Biochemist: The target is an integrase DNA-binding domain-containing protein from an unclassified Pseudovibrio, possibly just one domain of it.

Target sequence: MATRLTNSDLKNFKYEGKRIRLSDSVEEGLLVTVGAKTKTFSVYVKVAGQRLYETLGYFPELSVDEAREKVRKMKKTLCAKG

Starting nanobody, with both chains numbered sequentially: QVQLVESGGGLVQPGGSLRLSCAASGFTVSNYYMAWFRQAPGKEREGVSWLFKYGSLTTYVDSVKDRFTISRHNANNTVYLQMNMLKPEDTAIYYCAAAKTYYDIFEPEGADYWGQGTQVTVSS

The two are predicted to dock like this:
Amino acid sequence: MATRLTNSDLKNFKYEGKRIRLSDSVEEGLLVTVGAKTKTFSVYVKVAGQRLYETLGYFPELSVDEAREKVRKMKKTLCAKG
Amino acid sequence: QVQLVESGGGLVQPGGSLRLSCAASGFTVSNYYMAWFRQAPGKEREGVSWLFKYGSLTTYVDSVKDRFTISRHNANNTVYLQMNMLKPEDTAIYYCAAAKTYYDIFEPEGADYWGQGTQVTVSS
Repeated sequence: MATRLTNSDLKNFKYEGKRIRLSDSVEEGLLVTVGAKTKTFSVYVKVAGQRLYETLGYFPELSVDEAREKVRKMKKTLCAKG
Repeated sequence: QVQLVESGGGLVQPGGSLRLSCAASGFTVSNYYMAWFRQAPGKEREGVSWLFKYGSLTTYVDSVKDRFTISRHNANNTVYLQMNMLKPEDTAIYYCAAAKTYYDIFEPEGADYWGQGTQVTVSS
């Protein structure tokens, strides 16, 4: 499920007893997982035939725009190697 | 008690626009995940757009992305579906639905409340 992530909406998003994983509609491959204690940004996407899957950091220490920028840079690096 | 009442359906030409309304009573729409589903003749009821109970988070099925916009107006306890650039493929009965949790709203069987539906017909 892709949605346009915002800092305000993530700040207000509450844990509902199960992990909820949201996909960003702006930056393909950016995910946020809403857990009991943390909101974790990660990347999961296939780039140049290779799968990119890594933890990026935690909201709010990492903002949505910062997480998007990390994904963009990682995609560029992977494409350059490929 | 709890009621969802859809309105705003009708006949429209391809490329046209309609705005559907879902007026809720018996609960506060901002406390629920809200969704629009649709069912074309001979097809299964399918989700179209979803509005999370947290702020402005929304999601859409790919076929309506960038054409449809779901929104909430808390003052009148109403959810809207703005439908632009309508295509014949959008012809269906549109249903409003509500569920308490994230995982319940994405399947018809998980919804707590349903409206009666409103017909949308897109044809020349």

Structural biologist: Every structure and effect on binding here comes from computation, not experiment.

Biochemist: Round one is F52S, in the binder's CDR2, where phenylalanine rests against target F13 and L22. How is predicted binding affected?

Structural biologist: Very negatively, and the starting design remains the incumbent. No reliable pose emerges, perhaps because this design depends on the ring to cover those hydrophobic residues.

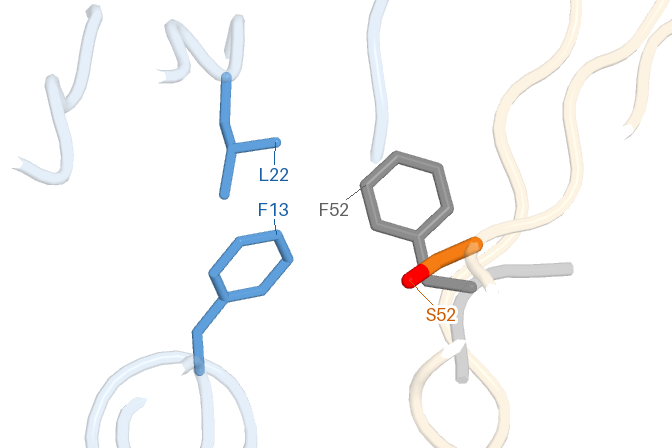
F52S, with the old side chain gray, the new one orange, and target F13 and L22 blue. Here and below, any dashes link polar atoms that lie close in one sampled model; a bond that most other predictions lack is treated as absent in the text.

Biochemist: In CDR3, F106 lies against target M1. Does F106M favour binding or disfavour it?

Structural biologist: Neither, the prediction suggests. Methionine also meets M1, so another hydrophobic side chain seems adequate.

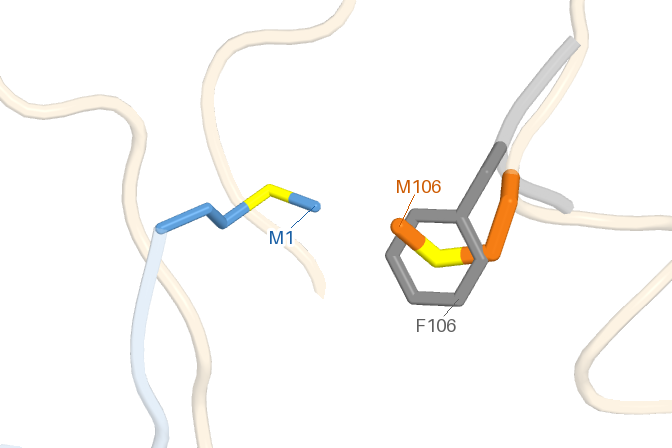
F106M beside target M1.

Biochemist: Consider T101S, at a CDR3 threonine that grazes target E16. Does it raise, lower or preserve predicted binding?

Structural biologist: Preserves it. Serine grazes E16 too, and the missing methyl apparently contributes little in this design.

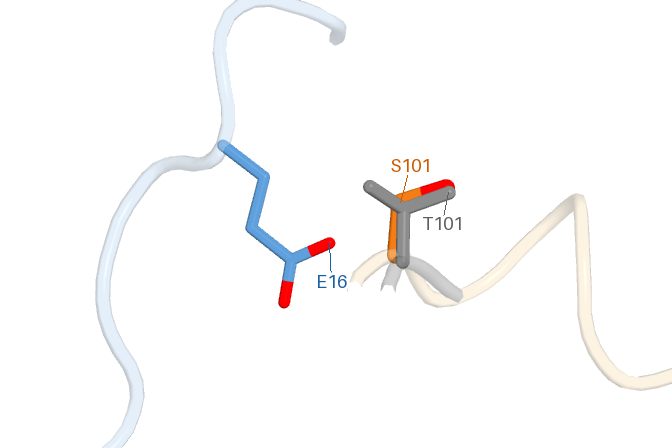
T101S beside target E16.

Biochemist: Y33, in CDR1, leans on target E16 and hydrogen-bonds to it. How does Y33H affect modelled binding?

Structural biologist: Positively, so this becomes the incumbent. Histidine keeps both interactions, while binder F52 gains contact with target I20, and binder Y54 with E16. Some CDR2 hydrogen bonds shift or disappear. The smaller ring may let its neighbours settle closer.

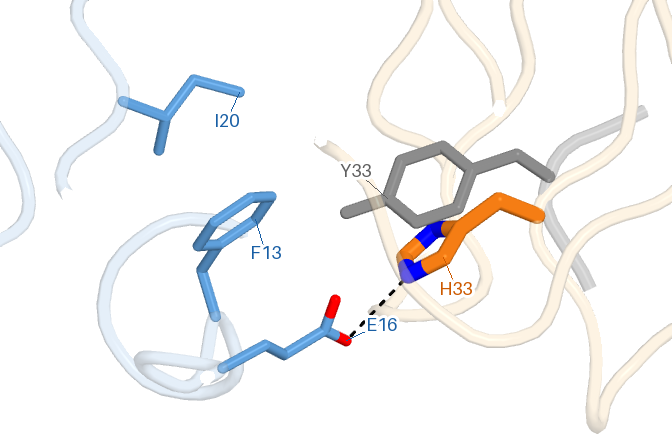
Y33H with target F13, E16 and I20.

Biochemist: Binder Y102, in CDR3, nestles among target F13, E16, K18 and I20. Its backbone hydrogen-bonds to E16, and its hydroxyl to the backbones of E16 and K18. Does Y102F favour or disfavour predicted binding?

Structural biologist: Strongly disfavours it, leaving no trustworthy pose. Only the hydroxyl is removed, which suggests that it anchors the ring here.

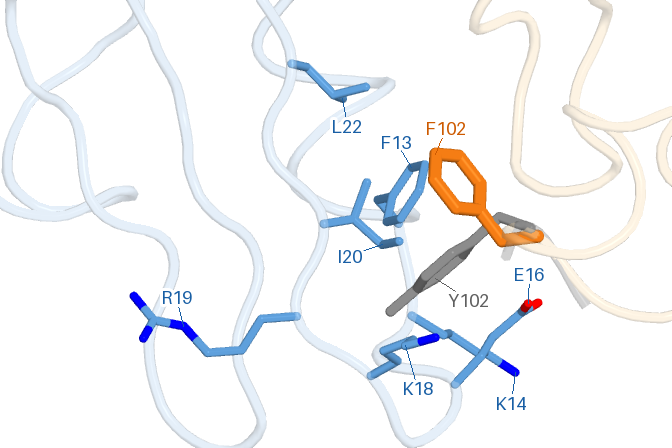
Y102F with target residues including F13, E16, K18 and I20.

Biochemist: Take Y102W, at that same site. Is binding expected to rise, fall or hold?

Structural biologist: To fall sharply, with the binder's placement uncertain. Tryptophan is aromatic but bulkier, and probably cannot reproduce tyrosine's hydrogen-bond geometry.

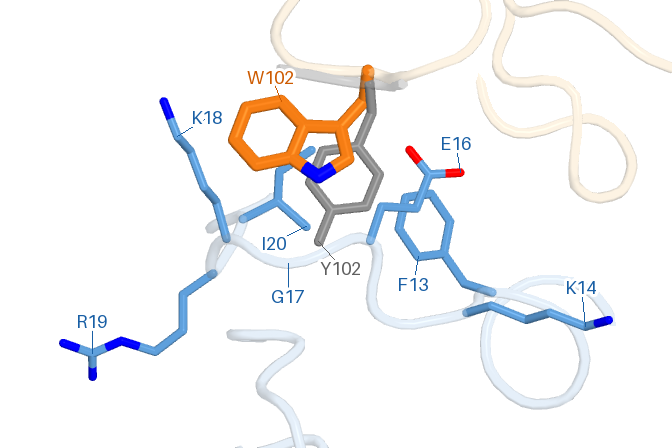
Y102W with target residues including F13, E16, G17 and K18.

Biochemist: L57, in CDR2, sits against target T3, L5, D9 and F13. What does L57K do to computed binding?

Structural biologist: Weakens it greatly, and no dependable complex emerges. Although D9 offers an opposite charge, the hydrophobic L5 and F13 probably suit leucine much better.

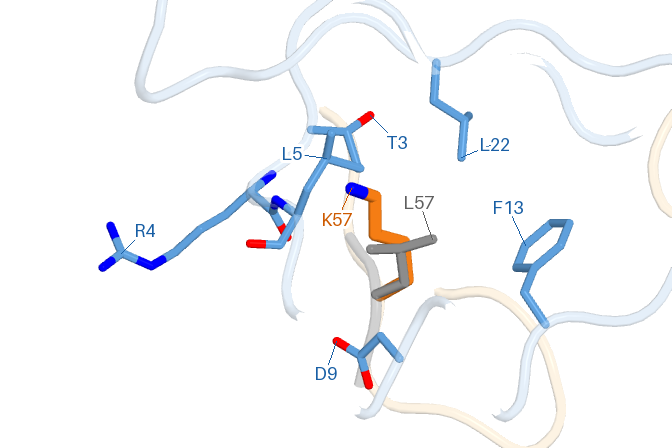
L57K overlaid on the earlier pose, near target T3, L5, D9 and F13.

Biochemist: W50, also in CDR2, presses against target M1. Does the prediction favour W50Q or disfavour it?

Structural biologist: Disfavours it. Glutamine hardly reaches M1, and although binder I105 now contacts that methionine, it apparently cannot replace the broad tryptophan ring.

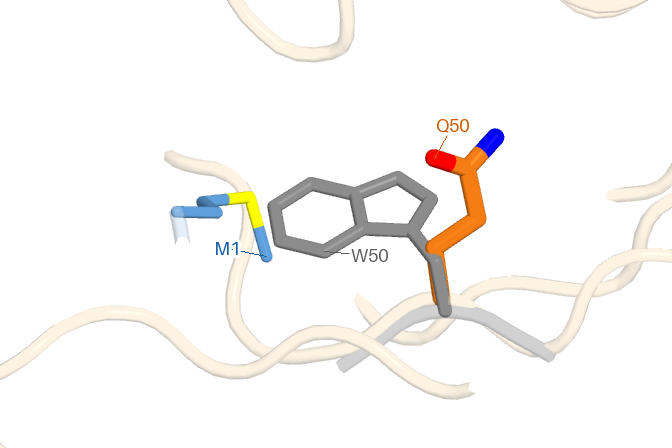
W50Q beside target M1.

Biochemist: Consider T58Q, where the CDR2 threonine only skims target A2, T3 and R4. Does it raise, lower or preserve modelled binding?

Structural biologist: Preserves it, so the incumbent stays. The glutamine's backbone hydrogen-bonds to T3, but binder Y60 loses its backbone pairing with A2. These and other nearby exchanges seem to cancel.

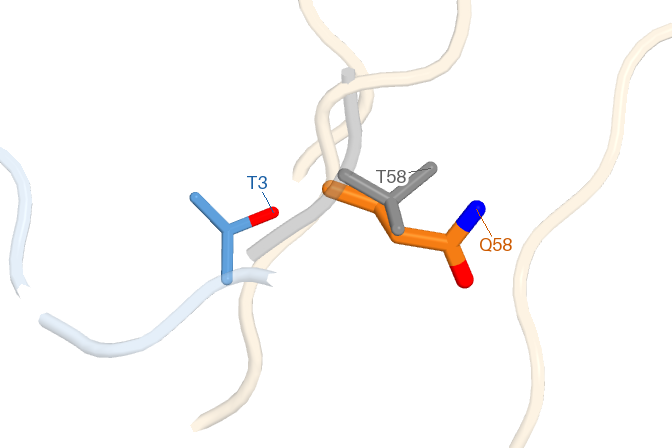
T58Q beside target T3.

Biochemist: Back to binder Y102, held against the target's E16 to K18 loop. How is predicted binding affected by Y102E?

Structural biologist: Very badly, with no convincing pose. Glutamate gives up the ring and brings negative charge near E16, and either could be responsible.

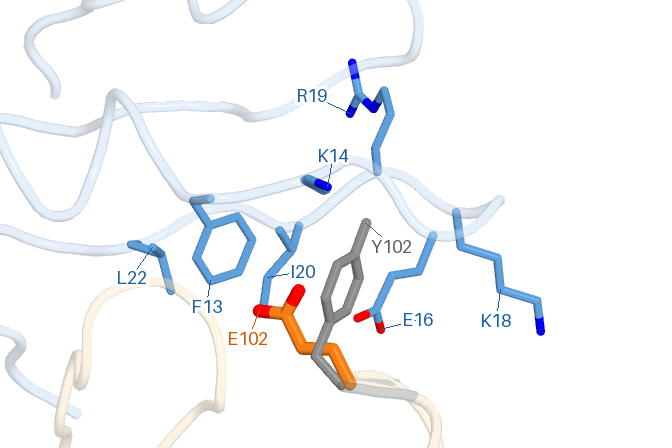
Y102E overlaid on the earlier pose, near target F13, E16, K18 and I20.

Biochemist: T59, in CDR2, contacts target M1 and hydrogen-bonds to T3. Does T59G help or hurt computed binding?

Structural biologist: Neither, it seems, and it isn't kept. Glycine only brushes target M1, A2 and T3, but binder F52 now reaches M1, which may compensate.

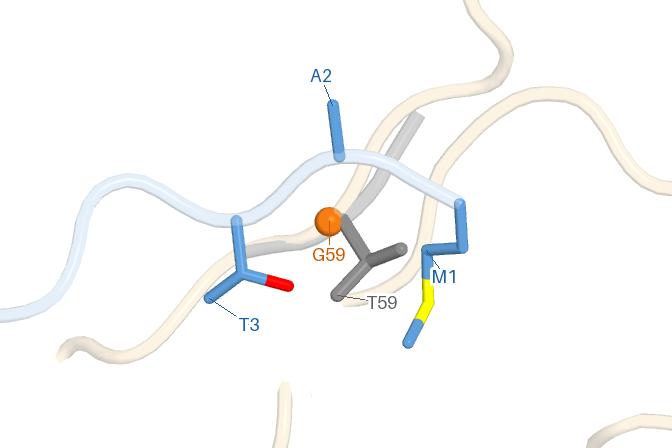
T59G with target M1, A2 and T3.

Biochemist: Consider Y102M, replacing the binder ring that meets target F13 and I20. Does predicted binding rise, fall or hold?

Structural biologist: It falls steeply, and the pose is unresolved. Hydrophobicity alone appears insufficient, as with phenylalanine.

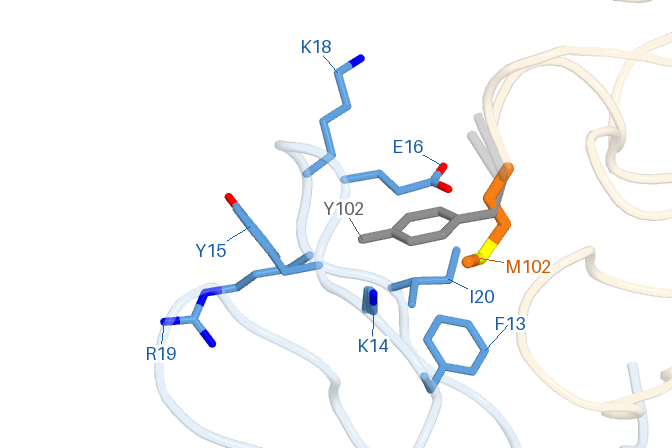
Y102M with target residues including F13, Y15, E16 and I20.

Biochemist: That tyrosine also touches target K18. How does Y102D affect modelled binding?

Structural biologist: Very negatively, without a reliable placement. Aspartate is probably too short to fill the site, whatever attraction K18 offers.

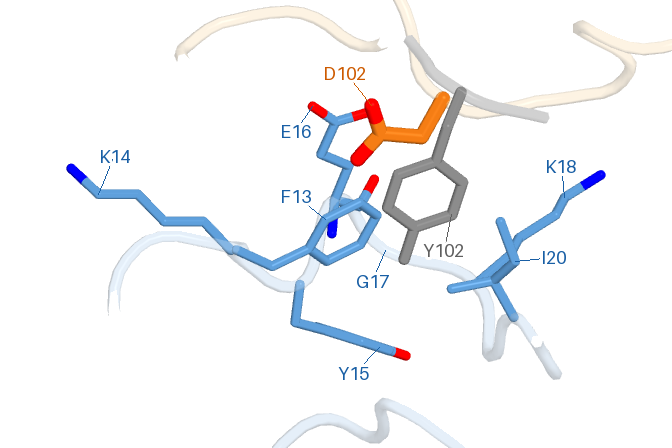
Y102D overlaid on the earlier pose, near target F13, E16, K18 and I20.

Biochemist: Y102K puts a positive charge where the tyrosine meets target E16. Is that favourable for binding or unfavourable?

Structural biologist: Highly unfavourable in the prediction, again with no settled pose. Neither charge seems to replace a ring tipped with a hydroxyl.

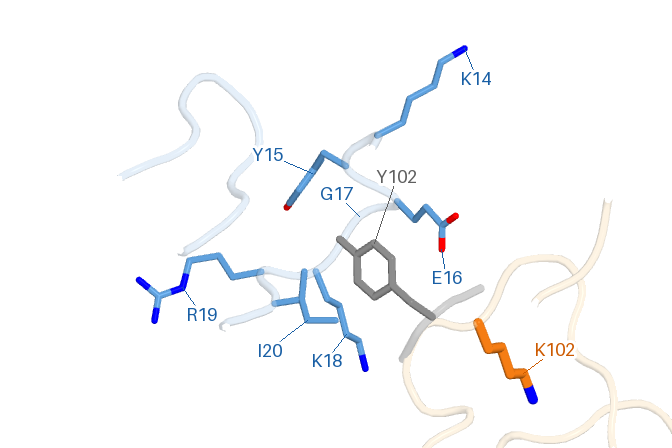
Y102K overlaid on the earlier pose, near target E16, K18 and I20.

Biochemist: Consider F52S on the Y33H incumbent, where binder F52 contacts target F13, I20 and L22. Does it raise, lower or preserve predicted binding?

Structural biologist: Raises it greatly, giving a new incumbent, Y33H+F52S. Serine scarcely meets F13, but binder T58 pairs backbones with target R4, and binder T59 and T101 settle against target T3 and E16 respectively. Losses include the salt bridge from binder K53 to E16 and the bond from Y102's hydroxyl to E16's backbone.

Removing bulk may let the loops reseat. Only Y33H distinguishes this from round one, so the substitution's effect depends on position 33.

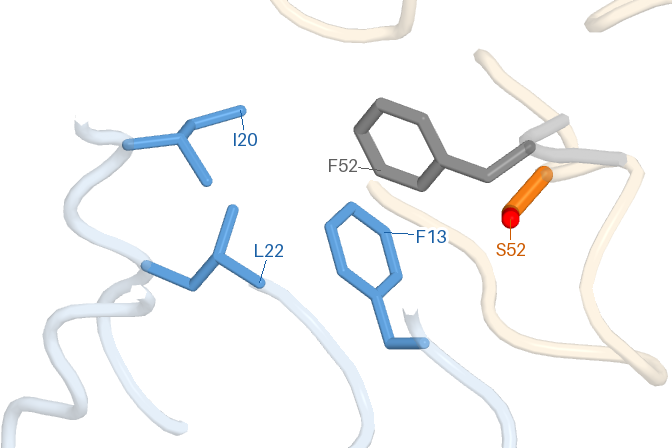
F52S with target F13, I20 and L22.

Biochemist: G55, in CDR2, lightly touches target D9. How is computed binding affected by G55R?

Structural biologist: It drops heavily, and no credible pose remains. Arginine could pair with D9 in principle, but the loop may need glycine's small size or flexibility.

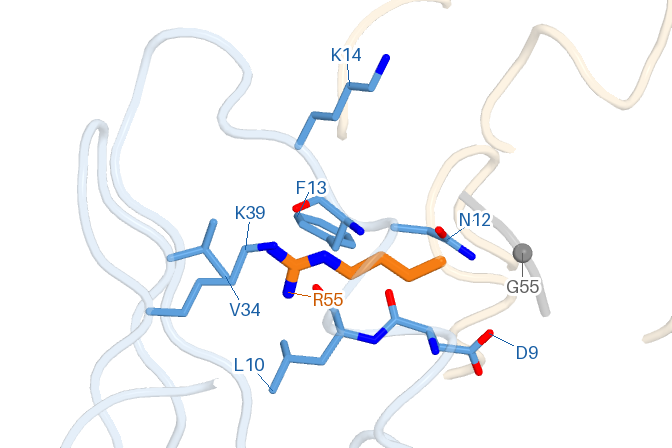
G55R overlaid on the earlier pose, near target D9, N12 and F13.

Biochemist: Binder T58 now has that backbone hydrogen bond with target R4. Does T58L favour or disfavour predicted binding?

Structural biologist: Strongly disfavours it, leaving the pose in doubt. A backbone contact doesn't explain a side-chain preference, and glutamine is tolerated in round nine, so the cause could be leucine itself or the changed background.

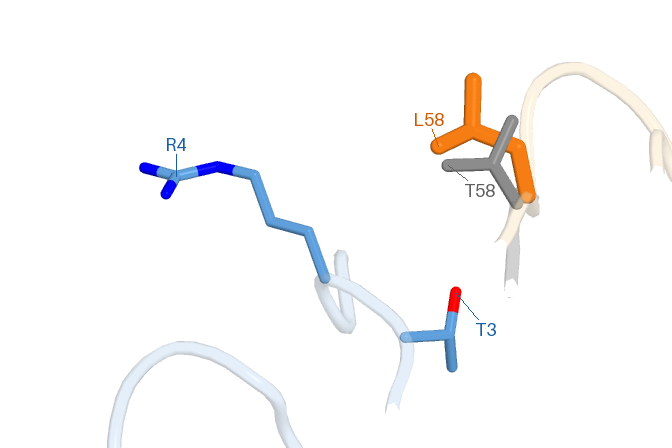
T58L with target T3 and R4.

Biochemist: Take T101S on this incumbent, whose threonine rests against target E16. Is binding expected to rise, fall or hold?

Structural biologist: To fall a long way. Serine makes only glancing contact, binder Y103 loses its hold on E16, and binder Y102 parts from target L22. The methyl, dispensable in round three, now seems to brace CDR3.

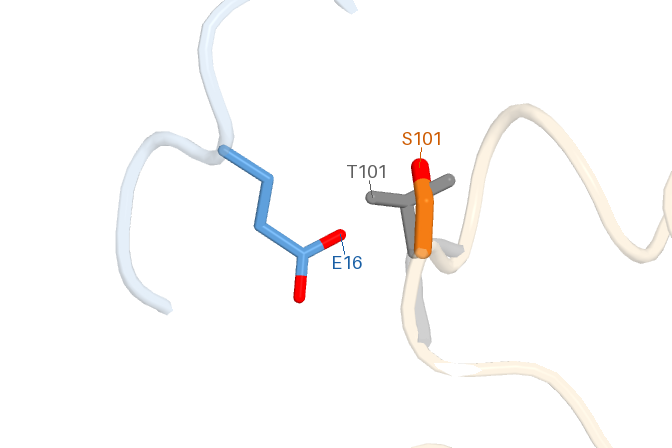
T101S beside target E16.

Biochemist: Y103, in CDR3, lies against target E16 and K18 and hydrogen-bonds to E16's backbone. How does Y103E affect modelled binding?

Structural biologist: Very negatively. Glutamate still contacts K18 and forms a salt bridge with it, but the E16 interactions vanish. The charge pair probably cannot repay the loss of the tyrosine's packing and hydrogen bonding.

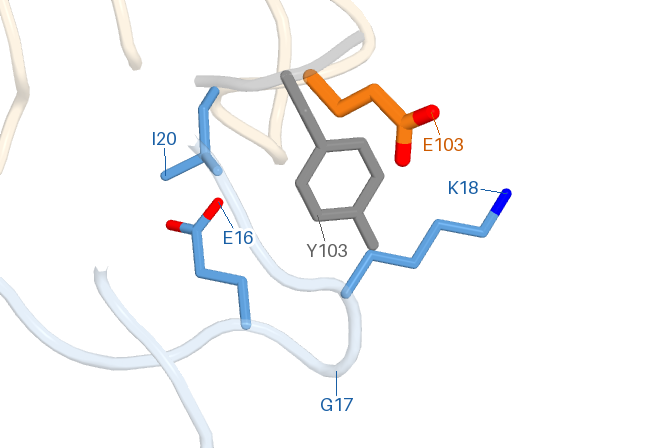
Y103E with target E16, G17, K18 and I20.

Biochemist: Which design comes out best overall?

Structural biologist: Y33H+F52S, with a confidently modelled interface and far better predicted binding than the start.

Its sequence: QVQLVESGGGLVQPGGSLRLSCAASGFTVSNYHMAWFRQAPGKEREGVSWLSKYGSLTTYVDSVKDRFTISRHNANNTVYLQMNMLKPEDTAIYYCAAAKTYYDIFEPEGADYWGQGTQVTVSS

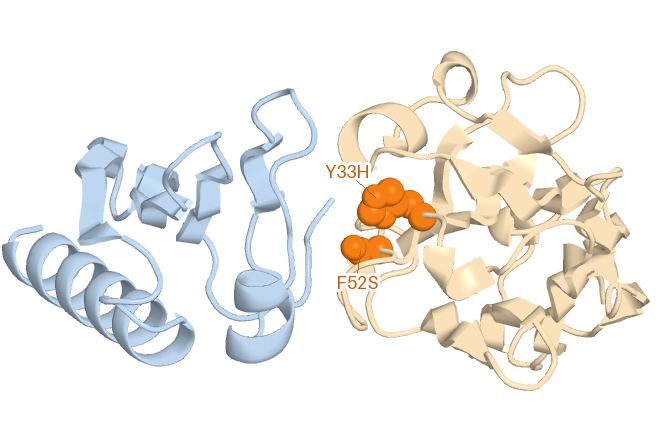
The whole final complex, with the target pale blue, the binder pale orange, and the substituted side chains H33 and S52 as orange spheres.

Biochemist: So what does this target want from a binder?

Structural biologist: The predictions favour uncharged, hydrogen-bonding rings around target E16, supplied by binder H33, Y54, Y102 and Y103, with threonine at 101 in support. Y102 accepts none of the replacements tried, though all precede the adoption of S52.

They also favour hydrophobic cover: binder W50 on target M1, L57 on target F13, and a nonpolar residue at 106, where phenylalanine ends up against target M1, I20 and L22. Binder T58 and Y60 hold the target's N-terminal stretch through backbone hydrogen bonds. At 52, a small serine is preferred, but only alongside H33.

They argue against introducing charge at binder positions 55, 57, 102 or 103 merely because an opposite charge lies nearby, and against glutamine at 50 or leucine at 58. Avoid assuming, too, that a substitution's effect carries between designs: both F52S and T101S behave differently once other interface residues change.